Researcher: The target is the BAH domain of ASI1-immunoprecipitated protein 3 from Arabidopsis thaliana.

Target sequence: NTYDLEVPVLLVPEDKSQKPYVAIIKDITQTKDGSMMILGQWFYRPEEAEKRGGGNWQSSDTRELFYSFHRDEVPAESVMHRCVVYFVPAHKQLPKRKNNPGFIVRKVYDTVEKKLWKLT

Starting antibody Fv: VH: EVQLVQSGAEVKKPGASVKVSCKASGYTFTNYDMHWVRQAPGQGLEWIGYIVTFLGVATYRRKFQGRVTMTADTSTSTVYMELSSLRSEDTAVYYCARGLSLDYLYLGFDYWGQGTLVTVSS VL: DVQVTQSPSSLSASVGDRVTITCRSSQSVDIEDGISDISWYLHKPGKAPQLLIYEISNRASGVPDRFSGSGSGTDFTLTISSLQPEDFATYYCQQSDPLTYTFGQGTKVEIK

Predicted starting complex, target first:
Amino acid sequence: NTYDLEVPVLLVPEDKSQKPYVAIIKDITQTKDGSMMILGQWFYRPEEAEKRGGGNWQSSDTRELFYSFHRDEVPAESVMHRCVVYFVPAHKQLPKRKNNPGFIVRKVYDTVEKKLWKLT
Amino acid sequence: EVQLVQSGAEVKKPGASVKVSCKASGYTFTNYDMHWVRQAPGQGLEWIGYIVTFLGVATYRRKFQGRVTMTADTSTSTVYMELSSLRSEDTAVYYCARGLSLDYLYLGFDYWGQGTLVTVSS
Amino acid sequence: DVQVTQSPSSLSASVGDRVTITCRSSQSVDIEDGISDISWYLHKPGKAPQLLIYEISNRASGVPDRFSGSGSGTDFTLTISSLQPEDFATYYCQQSDPLTYTFGQGTKVEIK
Repeated sequence: NTYDLEVPVLLVPEDKSQKPYVAIIKDITQTKDGSMMILGQWFYRPEEAEKRGGGNWQSSDTRELFYSFHRDEVPAESVMHRCVVYFVPAHKQLPKRKNNPGFIVRKVYDTVEKKLWKLT
Repeated sequence: EVQLVQSGAEVKKPGASVKVSCKASGYTFTNYDMHWVRQAPGQGLEWIGYIVTFLGVATYRRKFQGRVTMTADTSTSTVYMELSSLRSEDTAVYYCARGLSLDYLYLGFDYWGQGTLVTVSS
Repeated sequence: DVQVTQSPSSLSASVGDRVTITCRSSQSVDIEDGISDISWYLHKPGKAPQLLIYEISNRASGVPDRFSGSGSGTDFTLTISSLQPEDFATYYCQQSDPLTYTFGQGTKVEIK
């Protein structure tokens, strides 16, 4: 089978009280024992992203995610569903939720420096 | 023109297995999940589990864990559900149903197969 | 595990009547959180179920305006504003949560 890459997906959270994680599939590999692994590039919910000096970011829109450059491998069994992510630069209007189901991304989160940048 | 076409009715003895197929057409197969739902005579709808078609990863309701296996063949756009160790209470109409789930936007099961009657009798 | 309870289990009504069916979930539903959802289905014997409402209040494609959904928290309602002959069927609500999908027991709407 041929697998699609660059697909956004929801991932099973480690704690049932947490919302699913969101990532883009960057690669799919198979281990020697036949297990399938995905290389994900993470999106962060504002409440998951730490600020410098403590605390977390907030957002006025529940659809919002921050893009990041953080990548990690997880078992393919962690994938719950495909999802839709709209990259919406700061100067563009947000799509209407009813007609355009999906997450929106307007910012990039630097996981090392704990800084937030606008998409241009 | 979305269609889900299931395999025909089956009659099985207790302890046997059954494999029901669901062939999808009219849309991009790997963009949607496929769910299985059954209805026993005189009962309501009961969700069994689903498969993420583009990866072939399935999740099963706890009740069926260990007895059900779902697989997907992307080359034929077909999902299979196999239920083993059949009992008389497994007699039901089995449906496949297409689903699209986003974190906060569940579109429900918008298209369903015609159903497959599985009868388990001694 | 989420439990979903419908009421009433059955009802008798005439063409033209306003019909209300309720659905109660053991867990609170907030679609703005993006974790769970409520949908409604119509099911007639010998036919596949048909999606009526998703995301609490959105009508599926081709569903007439007489069907509406509402609710919040743990309590949800399907309303048929003017019952038509084709609406005599069994109705199911469904709660979807991560990895889990739960149907209510169903509500049979019968001709009086």

Modeller: Every structure and binding outcome here comes from computational prediction, and none is measured.

Researcher: With each chain numbered sequentially, the first trial changes VL aspartate 33 to phenylalanine. What happens?

Modeller: The aspartate rests against target Lys19. With the mutation, computed binding goes up sharply, and this becomes the baseline. The binder shifts, setting the ring against target Arg63, Gly102 and Phe103. The gain could come from the new packing, from removing a negative charge, or both.

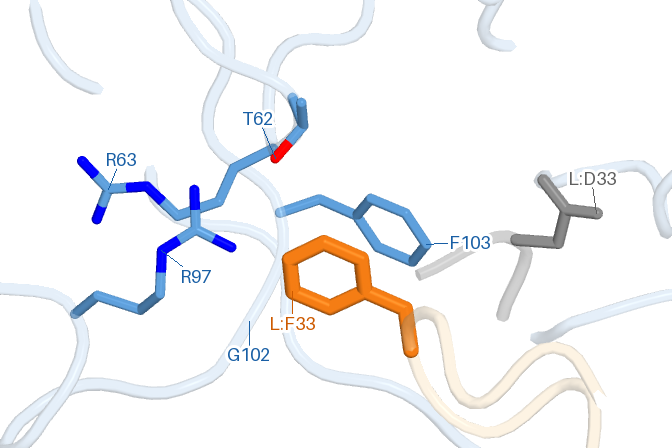
VL aspartate 33 (gray, overlaid on the new pose) to phenylalanine (orange), with target Arg63, Gly102 and Phe103 in blue. Throughout, dashed lines are the polar contacts of just the one model drawn; the description keeps to bonds found in a majority of the models.

Researcher: What about VH asparagine 31 to tyrosine?

Modeller: The asparagine hydrogen-bonds to target Arg82. Replacing it is predicted to be harmless but no help, so the baseline stays. Tyrosine packs against the same arginine, perhaps trading one interaction for another of similar worth.

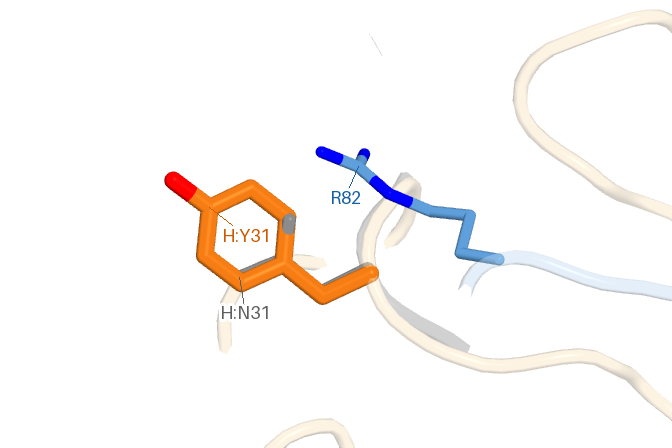
VH asparagine 31 to tyrosine, beside target Arg82.

Researcher: And VL serine 57 to tyrosine?

Modeller: This CDR-L2 serine has no lasting contact with the target. Computed binding is about level, and the mutation is not kept. Tyrosine finds no steady partner either, probably because the position is too far away.

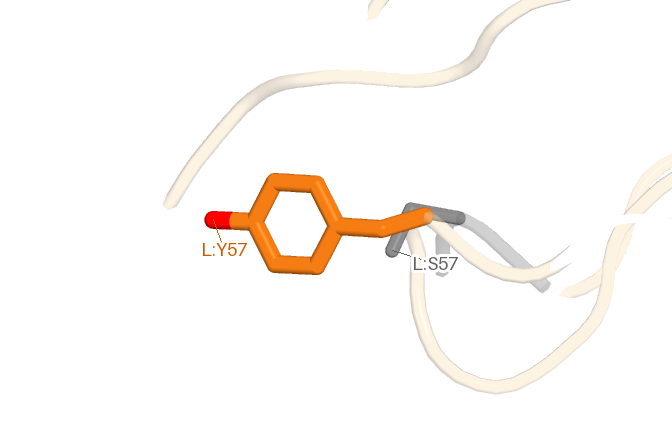
VL serine 57 to tyrosine, with no target residue near enough to show.

Researcher: VL Phe33 lies against target Arg63, Gly102 and Phe103. How does phenylalanine 33 to tyrosine fare?

Modeller: It is expected to be a weaker binder, so phenylalanine stays. The pose changes, and the ring meets target Lys19 and Thr62 instead. A hydroxyl is costly to bury without a hydrogen-bond partner, which may disfavor the earlier placement.

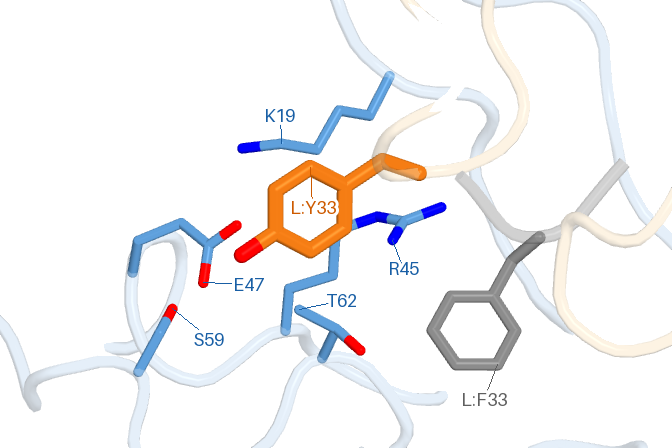
VL phenylalanine 33 to tyrosine, the old binder overlaid on the new pose, with target Lys19 and Thr62.

Researcher: What does VL glutamate 32 to tyrosine do?

Modeller: In the baseline, this glutamate has no steady target contact. The mutation is predicted to be very harmful and is dropped. Tyrosine packs against and hydrogen-bonds to target Lys19, but the binder moves, and VH Leu100 and Leu102 lose target His81 and Arg82, respectively. That rearrangement or the lost charge may outweigh the local gain.

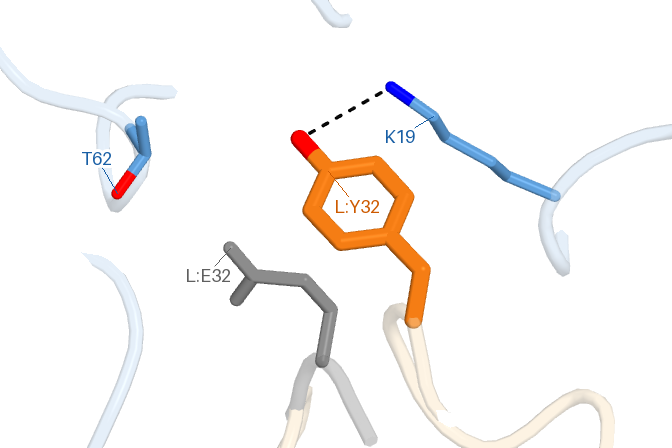
VL glutamate 32 to tyrosine, near target Lys19 and Thr62.

Researcher: In CDR-L3, VL Pro98 touches target Met80. What comes of proline 98 to tyrosine?

Modeller: Computed binding goes down, and the baseline stands. Tyrosine reaches target Val12, Pro13, Lys16 and Met80, and hydrogen-bonds to the target backbone at Lys16 and Gln18. Meanwhile the pose shifts and CDR-H3 gives up contacts along target His81 to Cys83, so accommodating the ring may cost more than it returns.

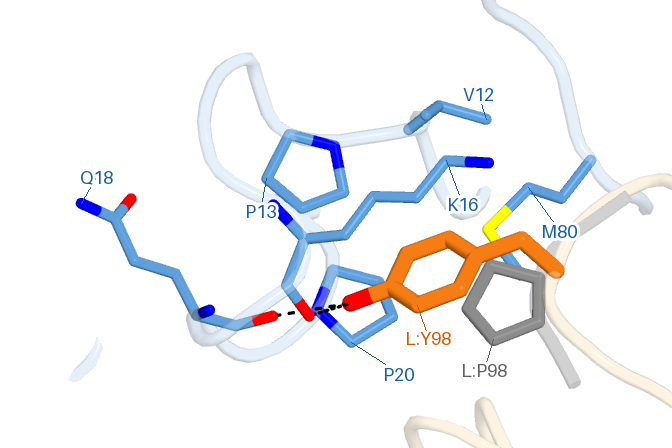
VL proline 98 to tyrosine, with target Val12, Pro13, Lys16, Gln18 and Met80.

Researcher: How about VL phenylalanine 33 to serine?

Modeller: That removes the ring from target Arg63, Gly102 and Phe103. It is predicted to be harmless, though the baseline keeps phenylalanine. In a shifted pose, serine only grazes target Lys19. Since so small a residue does about as well, the first trial's gain may owe more to losing aspartate than to adding a ring.

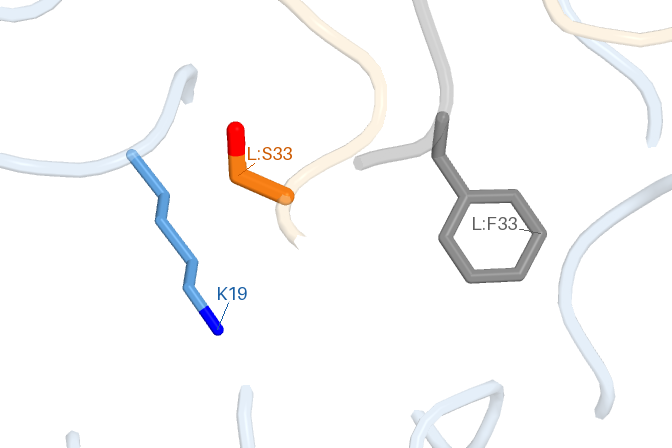
VL phenylalanine 33 to serine, the old binder overlaid on the new pose, with target Lys19.

Researcher: In CDR-H3, what follows from VH leucine 105 to glutamine?

Modeller: The leucine sits against Cys83 in a target strand. Glutamine is expected to give a weaker binder and is not adopted. It contacts target Val84 instead, while VH Phe54 loses target Val9. A polar amide may suit this largely nonpolar patch less well.

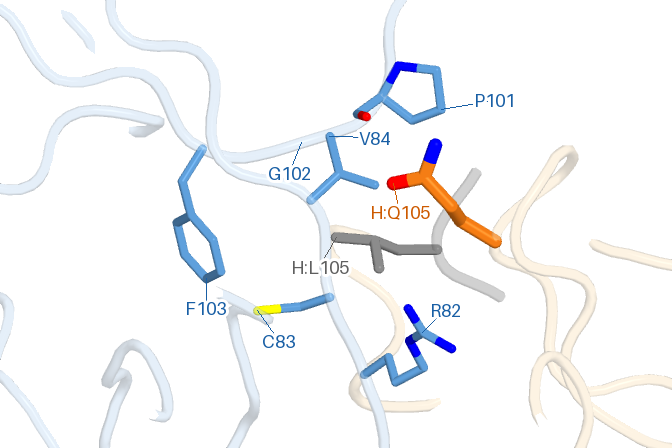
VH leucine 105 to glutamine, near target Cys83, Val84 and Pro101.

Researcher: This trial combines VH asparagine 31 to isoleucine, VH tyrosine 106 to proline, VL phenylalanine 33 to tyrosine and VL aspartate 97 to glycine. What is the result?

Modeller: Beforehand, VH Asn31 bonds to target Arg82, VL Phe33 meets target Arg63, Gly102 and Phe103, and the others have no stable contact. The set is predicted to be harmful and is discarded. In the shifted pose, isoleucine merely brushes target Arg82, while VL Tyr33 touches target Lys19 and bonds to the backbone of target Thr62. The proline and glycine remain without partners. VL Tyr33 is unfavorable alone and may contribute, but the effects cannot be separated.

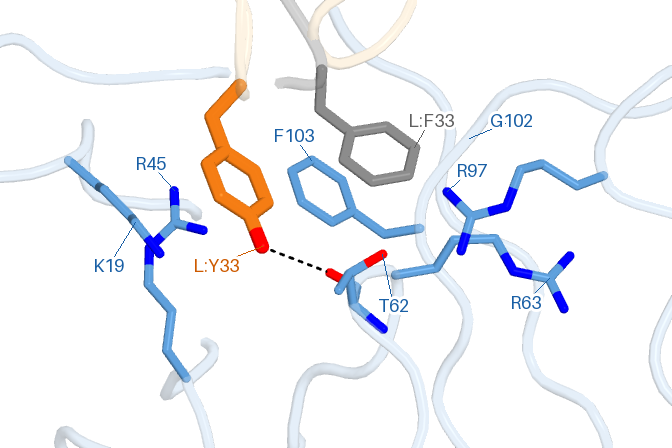
VL phenylalanine 33 to tyrosine, with target Lys19, Thr62 and Arg63.

Researcher: What about a set within VH: valine 52 to histidine, phenylalanine 54 to glutamine, tyrosine 104 to isoleucine and leucine 105 to histidine?

Modeller: VH Phe54 nestles against target Val7, Val9, Ile25 and Arg82, and VH Leu105 against target Cys83. VH Val52 only skims target Val79 and Met80, as VH Tyr104 does target Pro101. Computed binding falls steeply, and nothing is kept. No reliable pose emerges, so the new contacts are unknown. Taking the phenylalanine off a hydrophobic patch is a plausible cause, though it is not isolated here.

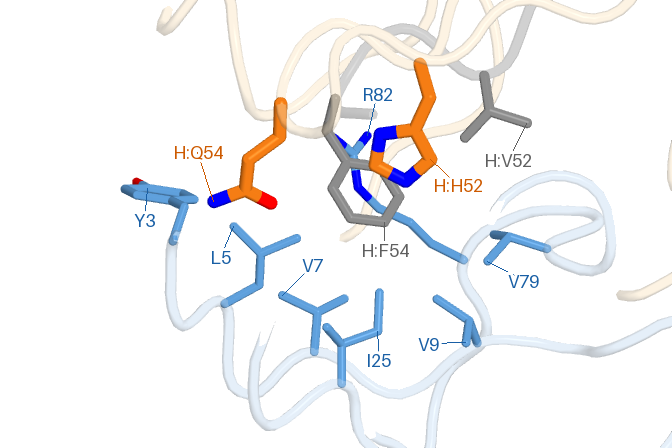
VH phenylalanine 54 to glutamine and valine 52 to histidine, with target Val7, Val9, Ile25 and Val79.

Researcher: VH Val57 leans on Ala76 and Glu77 in a target helix. How does valine 57 to asparagine do?

Modeller: The prediction is a weaker binder, so valine remains. Asparagine hydrogen-bonds to the backbone of target Val79, while VL Leu99 loses target Met80. The bond may not repay the lost packing and the cost of stripping water from an amide.

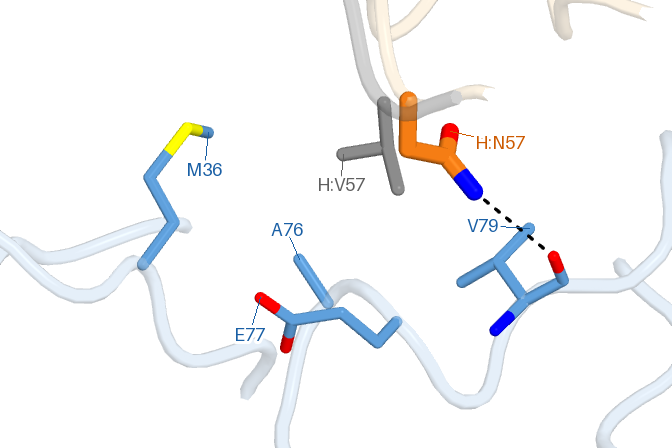
VH valine 57 to asparagine, with target Ala76, Glu77 and Val79.

Researcher: Now come VH leucine 102 to valine, VH tyrosine 104 to glycine, VL glutamate 32 to aspartate and VL proline 98 to tyrosine. What do they do together?

Modeller: VH Leu102 starts against target Arg82 and Val84, VH Tyr104 grazes target Pro101, VL Glu32 has no steady partner, and VL Pro98 touches target Met80. The combination is predicted to be helpful and becomes the baseline.

The binder resettles, with VH Val102 forming a backbone-to-backbone hydrogen bond to target Val84 and packing against it and target Pro101. VH Gly104 lightly touches target Leu10 and Phe103, and VL Asp32 stays free. VL Tyr98 keeps target Met80 and adds a backbone hydrogen bond to target His81, which VH Asp33, Tyr50 and Ser101 now also engage. A less bulky CDR-H3 may permit this fit, but no single mutation can take the credit.

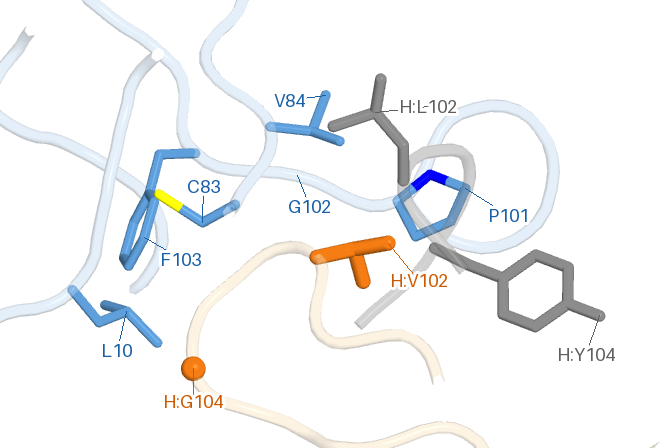
VH leucine 102 to valine and tyrosine 104 to glycine, the old binder overlaid on the new pose, with target Leu10, Val84, Pro101 and Phe103.

Researcher: From there, what about VH valine 102 to glutamate?

Modeller: Valine has that backbone bond and its packing against target Val84 and Pro101. The mutant is expected to be a much weaker binder and is set aside. The pose moves, leaving glutamate with only target Pro101. A charge is probably poorly tolerated against this nonpolar surface.

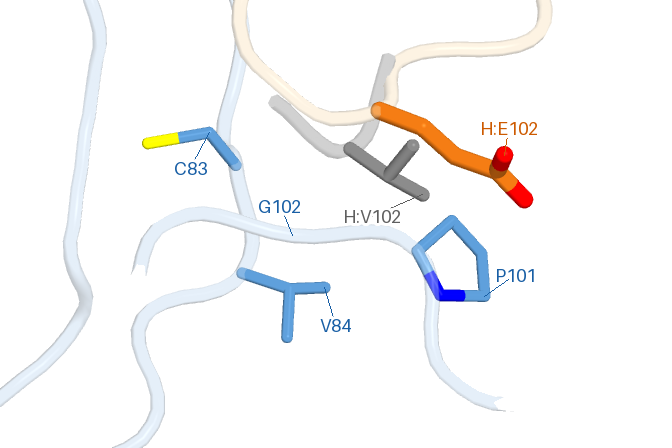
VH valine 102 to glutamate, beside target Val84 and Pro101.

Researcher: VH Asp33 hydrogen-bonds to target His81. What happens with aspartate 33 to asparagine?

Modeller: Computed binding drops, so aspartate is retained. Asparagine lies against target His81 but bonds to the backbone of target Met80, and in the altered pose VH Val102 loses its backbone bond to target Val84. The carboxylate seems the better partner for the histidine.

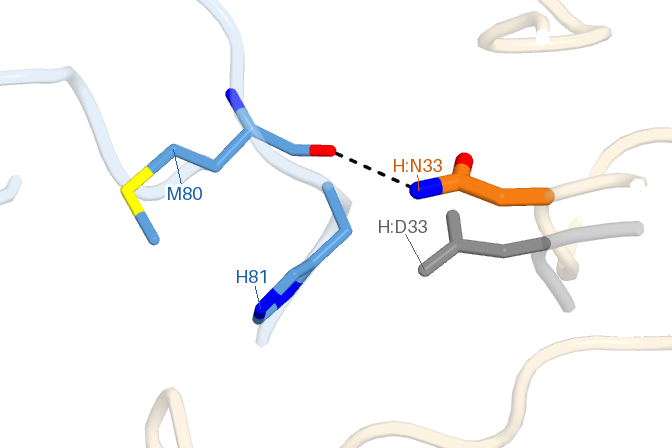
VH aspartate 33 to asparagine, with target Met80 and His81.

Researcher: And VH tyrosine 50 to tryptophan?

Modeller: The tyrosine bonds to the backbone of target Met80 and rests against target His81. Tryptophan is predicted to be very harmful, and the baseline holds. The binder can no longer be placed with confidence. Tryptophan is bulkier and lacks the hydroxyl, either of which might spoil a close fit.

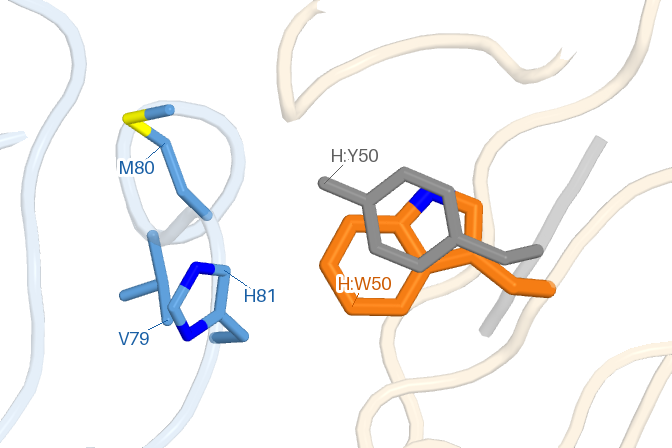
VH tyrosine 50 to tryptophan, with target Val79, Met80 and His81.

Researcher: How does VL tyrosine 98 to isoleucine fare?

Modeller: The tyrosine contacts target Met80 and has a backbone hydrogen bond to target His81. Computed binding goes up, and isoleucine joins the baseline. It packs against target Pro13 and Met80, while VL Leu99 picks up target Val12 and VH Val57 regains target Glu77. A compact hydrophobic side chain appears to suit this patch, even without the hydrogen bond.

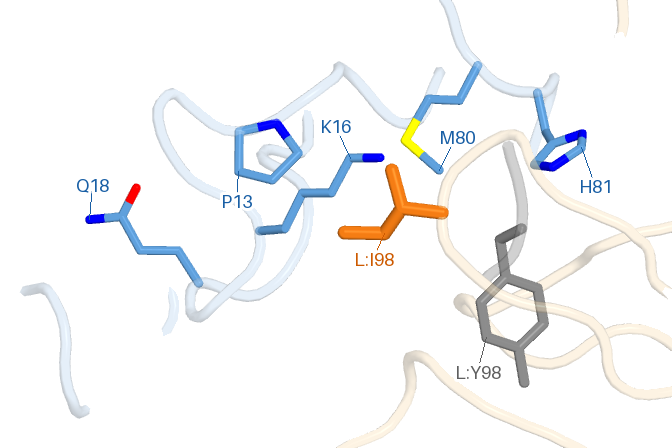
VL tyrosine 98 to isoleucine, with target Pro13, Met80 and His81.

Researcher: What about VH valine 102 to leucine?

Modeller: Valine now touches target Val84, Pro101 and Gly102. Computed binding hardly changes, so valine stays. Leucine keeps the backbone bond to target Val84 and packs against it and target Pro101. That bond therefore does not seem to depend on valine in particular.

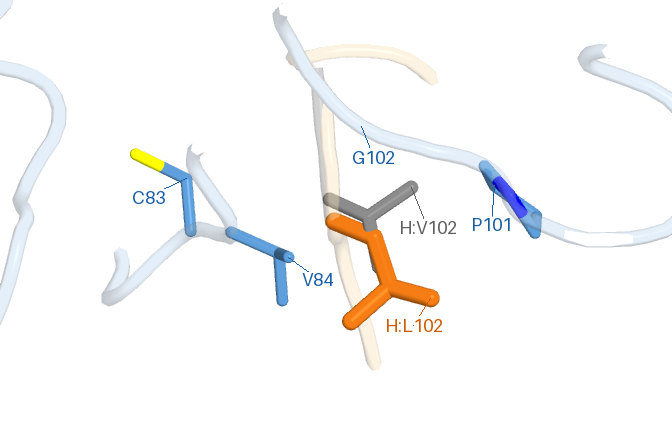
VH valine 102 to leucine, near target Val84, Pro101 and Gly102.

Researcher: And if VH valine 102 to leucine comes with VH tyrosine 106 to proline, VL aspartate 32 to glutamate and VL phenylalanine 33 to aspartate?

Modeller: Besides those valine contacts, VH Tyr106 rests on target His81, VL Phe33 now lies against target Lys19, and VL Asp32 brushes target Lys19 and Thr62. This is expected to be a weaker binder and is not carried forward. Leucine again holds the backbone bond, and glutamate bonds to target Thr62, but proline loses target His81 and the new aspartate scarcely reaches target Lys19. The salt bridge from VL Glu55 to target Arg97 also disappears. Since leucine alone is neutral, the lost rings or the added charge are likelier causes.

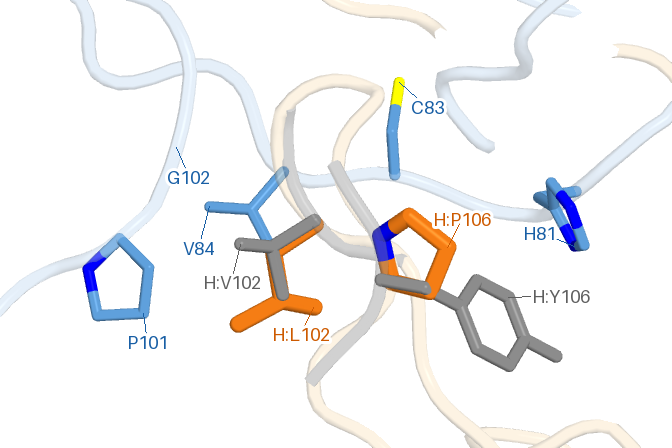
VH valine 102 to leucine and tyrosine 106 to proline, with target His81, Val84 and Pro101.

Researcher: Which design is best overall?

Modeller: It carries VH leucine 102 to valine and tyrosine 104 to glycine, with VL glutamate 32 to aspartate, aspartate 33 to phenylalanine and proline 98 to isoleucine. It is expected to be a much stronger binder than the start, and its interface is confidently predicted.

Final sequence: VH: EVQLVQSGAEVKKPGASVKVSCKASGYTFTNYDMHWVRQAPGQGLEWIGYIVTFLGVATYRRKFQGRVTMTADTSTSTVYMELSSLRSEDTAVYYCARGLSVDGLYLGFDYWGQGTLVTVSS VL: DVQVTQSPSSLSASVGDRVTITCRSSQSVDIDFGISDISWYLHKPGKAPQLLIYEISNRASGVPDRFSGSGSGTDFTLTISSLQPEDFATYYCQQSDILTYTFGQGTKVEIK

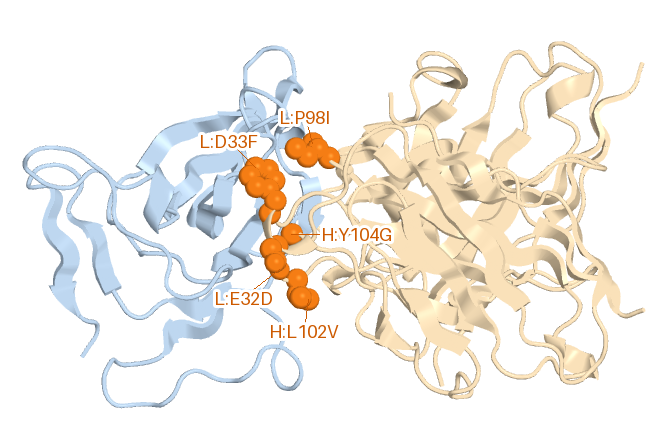
The whole final complex, with the target pale blue, the binder pale orange and side chains that differ from the start as orange spheres.

Researcher: What does this target want from a binder?

Modeller: The predictions favor an interface centered on target Met80 to Val84. Around target His81, they prefer aspartate at VH 33 and tyrosine at VH 50. At VH 102, they favor valine or leucine, with the backbone bonded to target Val84.

Nonpolar side chains flank that center in the favored design: VH Phe54 on target Val7, Val9 and Ile25, VH Val57 on the helix at target Ala76, and VL Ile98 on target Pro13 and Met80. VL 33 does well with phenylalanine or serine, and VL 32 stays acidic in every baseline.

The predictions argue against aspartate or tyrosine at VL 33, tyrosine at VL 32, glutamate at VH 102, tryptophan at VH 50, and amides in place of VH Val57 or Leu105. They also suggest judging a mutation by the whole interface, since new local contacts often come with losses elsewhere.